The starting design is a 94-residue minibinder that sits against an archaeal Mut7-C RNAse domain-containing protein in two places. Its second and third helices cover one patch, while a short C-terminal strand pairs with the target's backbone at another.

Target sequence: MLGKLARWLRILGYSTIYDPKLNDDGLIEKGKEGWILLTSDEELSGRAFRDGVKVIKIEHGDITSQLIQVFKTLNLTPKPEEARCSLCNGLLVEIDIDEAEKKGYNIPPTVQTVWKCVECGHLYWKGSHWDNINRVVREINSRLVRSDS

Starting binder: NSDSAKKILEEFKAIAEKVLNLADSGKSDEEKALLFALQKQFYRETQKLYREELKELKAEGYSDEEIEEFEEIFFEIMRIINKLEEKYNKIIVQ

Nothing here is measured in a lab: the structures are predicted, and each effect is judged from the computed interface. Every mutant is built on the best design so far, called the template.

## N82→V and I91→M

Binder N82 hydrogen-bonds to target R84, E119 and the L91 backbone, while binder I91 rests on target T16 and L38. What do N82→V and I91→M do to predicted affinity? They reduce it sharply.

M91 reaches further, to target L9, Y14 and L74, but V82 only touches target L91. Losing asparagine's hydrogen bonds is a plausible cause, though the two substitutions cannot be separated.

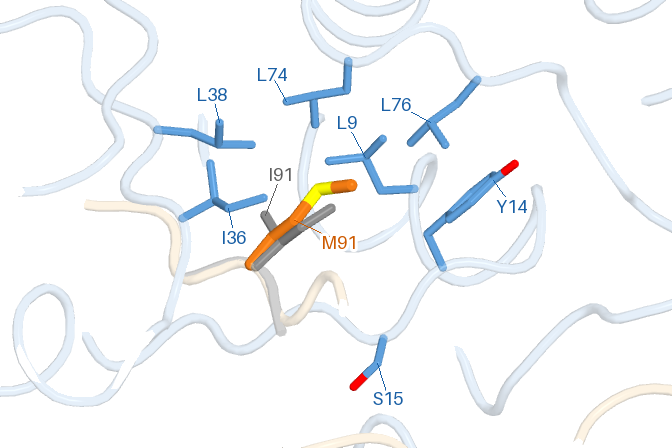
I91→M near target L9, Y14, L38 and L74, with the old side chain gray, the new one orange and target residues blue. Throughout, dashed lines are the polar contacts of just the one model drawn; some don't hold up in repeat predictions, and the text doesn't count them.

## K87→E and V93→I

Binder K87 has no stable partner, and binder V93 nestles among target L2, A6, T16, Y18 and L38. Is the mutant with K87→E and V93→I worse at binding than the template? No, it's predicted to be better, and both substitutions carry forward.

I93 adds target L5, while E87 stays out of contact. A fuller hydrophobic pocket could help, as could the altered charge, so neither takes sole credit.

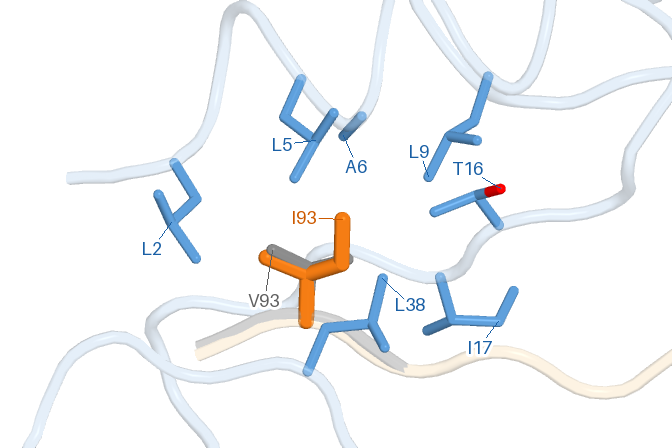
V93→I among target L2, L5, A6, T16 and L38.

## K90→R

Binder K90 lies against target W35 and pairs backbones with target I36. Does K90→R make the binder bind better? No, modelled binding stays about the same, so lysine remains.

Arginine keeps both interactions and adds a hydrogen bond to the target's E33 backbone, apparently worth little.

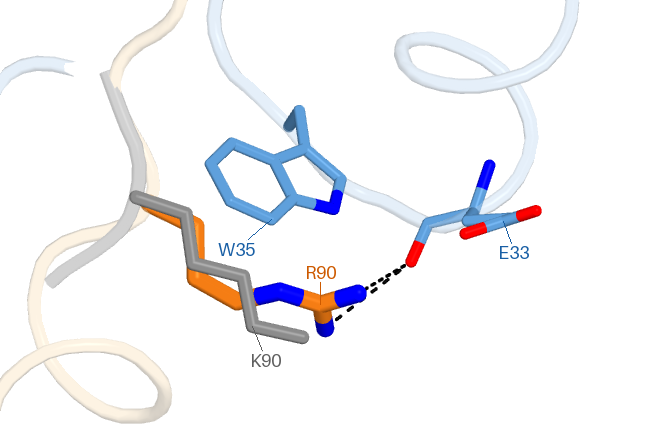
K90→R beside target E33 and W35.

## R51→Q and F75→W

Binder R51 forms a salt bridge with target E94, and binder F75 sits against target V93, I95, K116 and V118. Is R51→Q with F75→W an upgrade for binding? No, it's a large predicted downgrade.

W75 keeps the same neighbours, but Q51 only grazes target E94, and binder L54 and K58 lose their links to target D96. The larger ring may fit poorly, or the missing charge may matter.

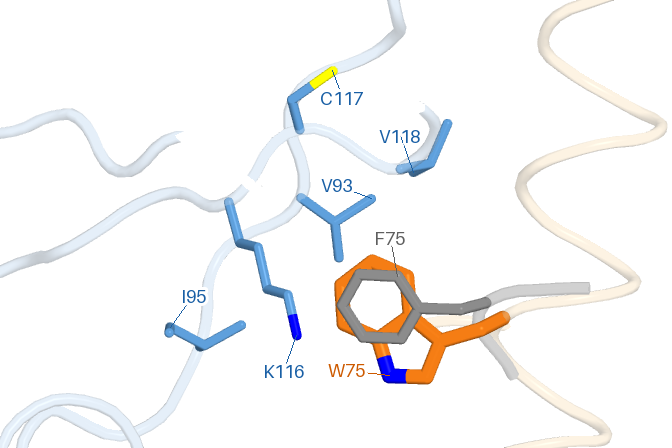
F75→W against target V93, I95, K116 and V118.

## Y43→P

Binder Y43 leans on target L91 and hydrogen-bonds to the target's L92 backbone. Is Y43→P a gain-of-affinity substitution? No, it reduces computed affinity.

Proline makes no lasting contact, and the salt bridge from binder K40 to target E82 disappears. Besides removing the aromatic ring, proline probably distorts the second helix, since it lacks a backbone NH.

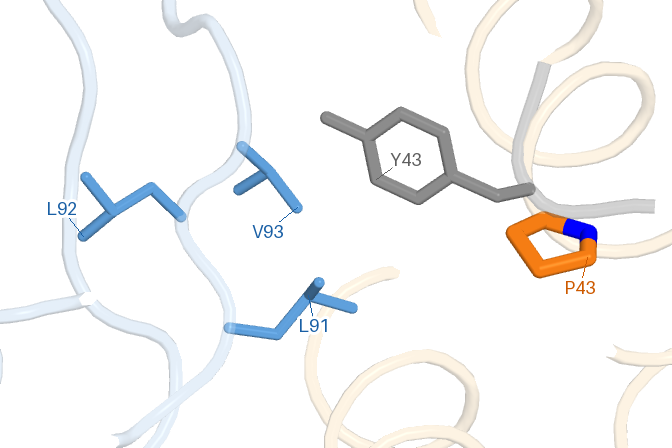
Y43→P near target L91, L92 and V93.

## F75→A

Binder F75 spans target V93, I95, K116 and V118. Does the F75→A mutant enhance binding? No, it greatly reduces predicted binding.

Alanine reaches only target V118, and binder Y43, L54 and E71 lose contacts too. Phenylalanine seems to fit this largely hydrophobic patch in a way that seats both helices.

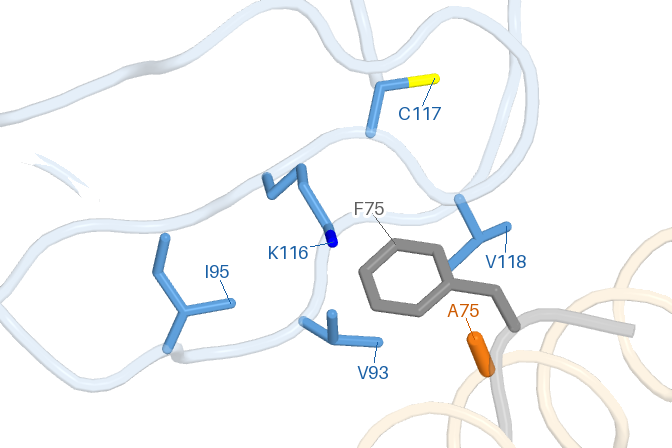
F75→A facing target V93, I95, K116 and V118.

## E86→F

Binder E86 just brushes target S15, W35 and N89. What does E86→F do to affinity? The prediction leaves it essentially alone, and the template stands.

The ring finds no steady partner, although nearby contacts shift. A hydrophobic side chain presumably offers little with nothing to lie against.

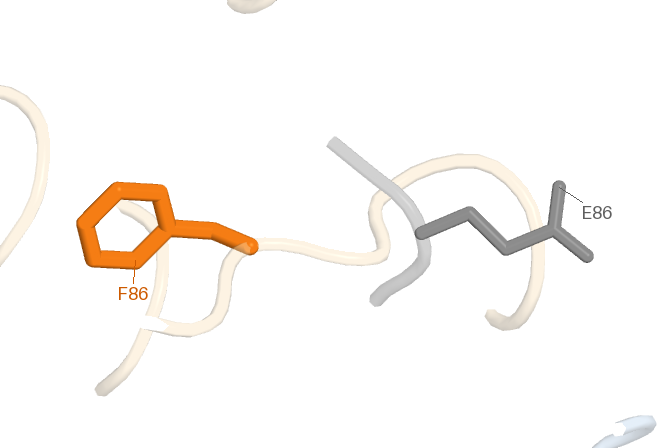
E86→F, with the old binder laid onto the new pose and no target residue close enough to draw.

## R51→Q and F75→A

Binder R51 pairs with target E94, while binder F75 covers the patch around target I95 and V118. Is the mutant with R51→Q and F75→A worse at binding than the template? Yes, it's predicted to be far worse.

Q51 touches target E94 without a salt bridge, and A75 retains only target V118. F75→A is very damaging alone, so this reveals little about R51→Q.

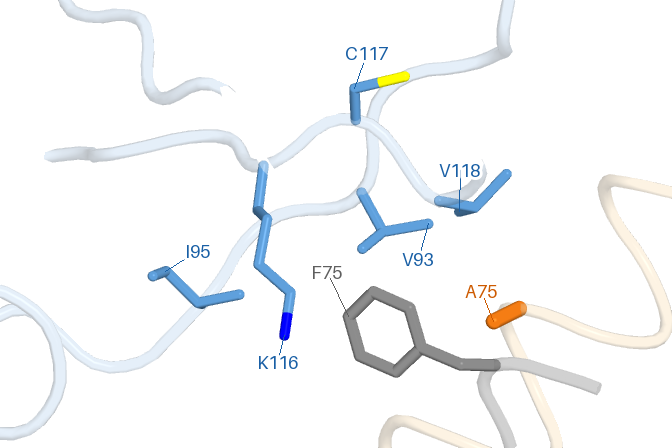
F75→A beside target V93, I95, K116 and V118.

## E71→G

Binder E71 forms a salt bridge with target K103 but sits near the like-charged target E99. Does E71→G make the binder bind better? No, it's expected to bind worse.

Glycine touches nothing on the target. Binder E68 picks up target K103, yet binder Y43, L54 and M78 lose packing. The original bridge and a firmer helix likely outweigh any relief from repulsion.

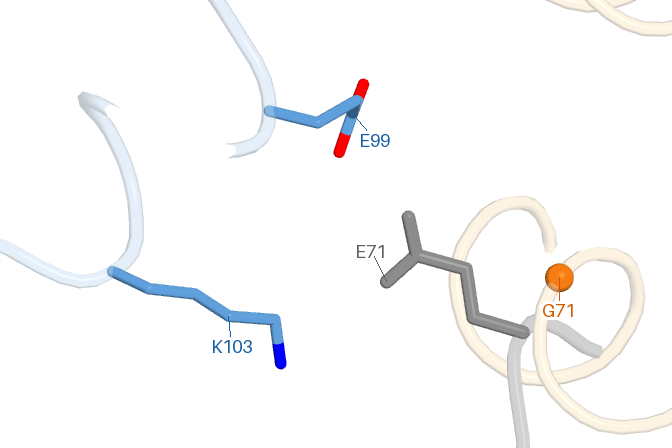
E71→G near target E99 and K103.

## F42→L

Binder F42, in the second helix, makes no consistent contact with the target. Is F42→L an upgrade for binding? Yes, it's a predicted upgrade, and it joins the template.

Leucine doesn't engage the target either, but binder Y50 now meets target I95 and hydrogen-bonds to the target's D96 backbone. The benefit looks indirect, perhaps from letting the helix settle differently.

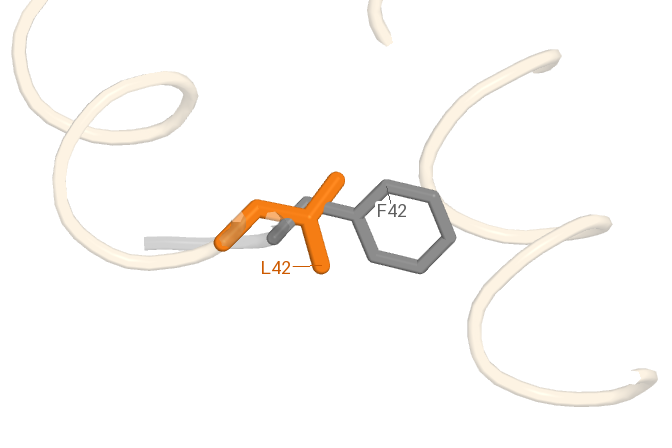
F42→L, with no target residue near enough to show.

## L54→F and R79→Q

Binder L54 touches target D96, and binder R79 lies along target V118 and E119. Are L54→F and R79→Q a gain-of-affinity pair? No, they reduce modelled affinity.

F54 adds target E99, while Q79 hydrogen-bonds to the target's V118 backbone but leaves E119. Binder Y50 also loses its bond to target D96. Either loss might contribute, and either substitution could be responsible.

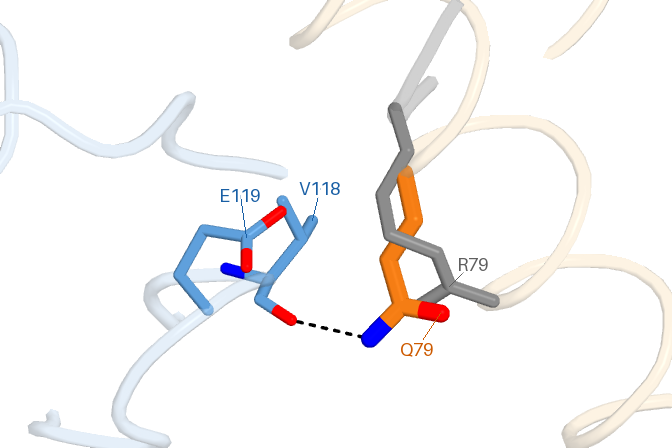
R79→Q beside target V118 and E119.

## Q47→N and E71→H

Binder Q47 hydrogen-bonds to the target's E94 backbone, and binder E71 touches target E99 while pairing with target K103. Does combining Q47→N and E71→H enhance binding? No, computed binding falls steeply.

The shorter N47 hardly reaches target E94, H71 keeps only target E99, and binder Y50 and L54 lose contacts. Weakening polar links on both helices probably adds up, though each one's share is unknown.

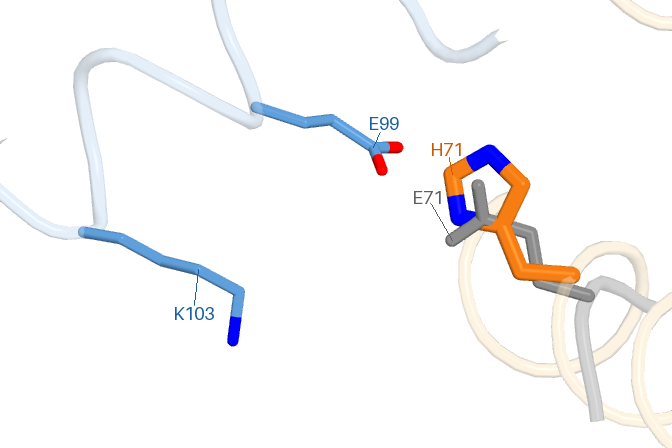
E71→H near target E99 and K103.

## K90→R on the L42 template

Binder K90 still rests on target W35 and bonds to the target's I36 backbone. What does K90→R do to affinity now? It leaves the prediction much as it was and isn't kept.

The hydrogen bond to the target's E33 backbone returns, again without evident benefit, perhaps because water competes for it.

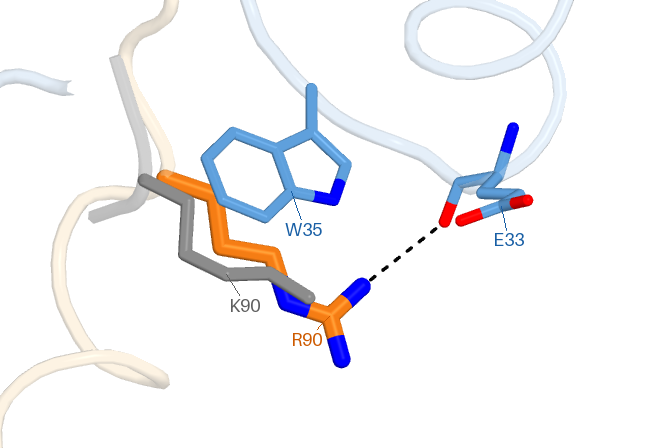
K90→R next to target E33 and W35.

## K90→R and I93→V

Binder K90 contacts target W35, and binder I93 fills the pocket that includes target L5 and T16. Is the mutant with K90→R and I93→V worse at binding? No, it's predicted to be comparable to the template, which stays.

R90 leaves target W35, and the binder's V93 loses target L5 and T16. Both keep their backbone hydrogen bonds, which may matter more here.

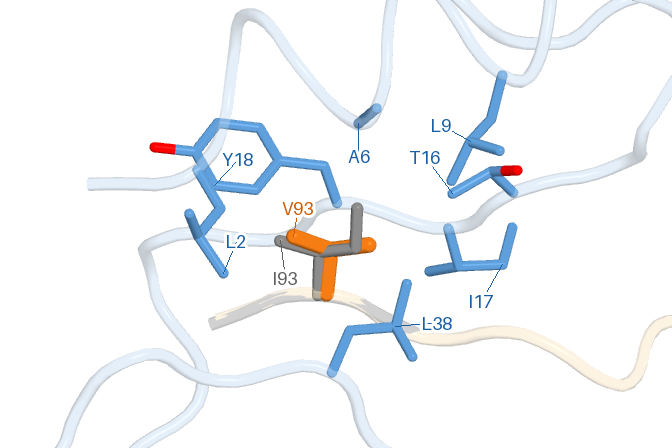
I93→V among target L2, A6, T16, Y18 and L38.

## E68→D and K90→R

Binder E68 has no regular partner, while binder K90 lies on target W35. Do E68→D and K90→R make the binder bind better? No, expected binding stays about the same, and neither is adopted.

R90 preserves lysine's contacts. D68 gains a salt bridge to target K103 but approaches target E99, so attraction and repulsion may cancel.

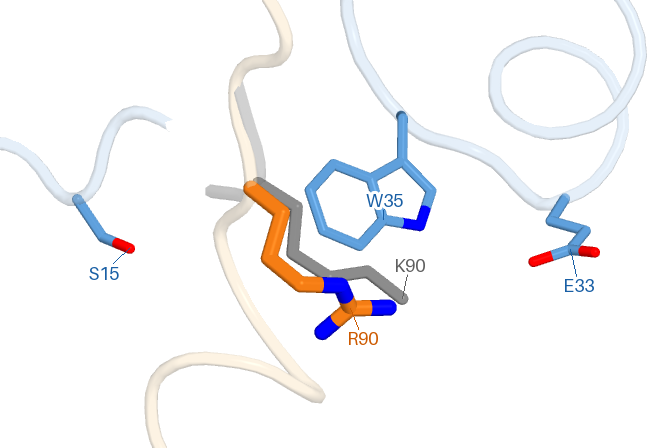
K90→R near target S15, E33 and W35.

## I93→V

Binder I93 touches target L2, L5, A6, T16, Y18 and L38. Is I93→V alone an upgrade for binding? No, it's a predicted sideways move, so isoleucine stays.

Valine gives up only target L5. That contact seems dispensable in this template, which cautions against crediting the earlier gain to V93→I rather than K87→E.

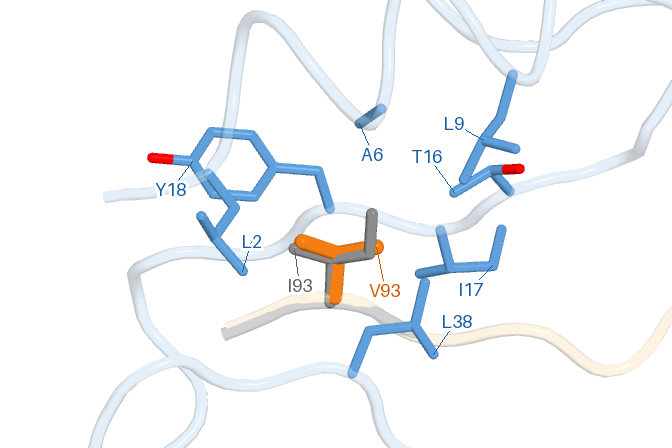
I93→V surrounded by target L2, A6, T16, Y18 and L38.

## What the target wants

The best design carries F42→L, K87→E and V93→I. It is predicted to bind far better than the start, with a confidently modelled interface.

Final binder: NSDSAKKILEEFKAIAEKVLNLADSGKSDEEKALLFALQKQLYRETQKLYREELKELKAEGYSDEEIEEFEEIFFEIMRIINKLEEEYNKIIIQ

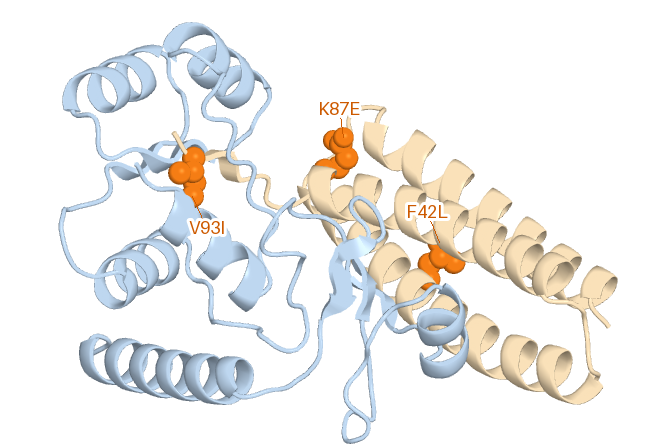
The final complex, with the target pale blue, the binder pale orange and side chains that differ from the start as orange spheres.

On the binder's helices, the predictions favor phenylalanine at 75 against target V93, I95 and V118, tyrosine at 43 against target L91, and glutamate at 71 facing target K103. Away from direct contact, leucine is preferred to phenylalanine at 42. Binder Q47 and N82, which supply hydrogen bonds, look worth keeping along with R51, L54 and R79, though that evidence comes only from paired substitutions.

At the binder's tail, the favored designs keep backbone pairing with target I17, I36 and L38, with branched hydrophobic side chains at 91 to 93. Valine or isoleucine serves at 93, and lysine or arginine at 90.

The predictions argue against shrinking binder F75, possibly against enlarging it, and against proline at 43 or glycine at 71. They also warn against chasing extra contacts, which often bring no gain on this target.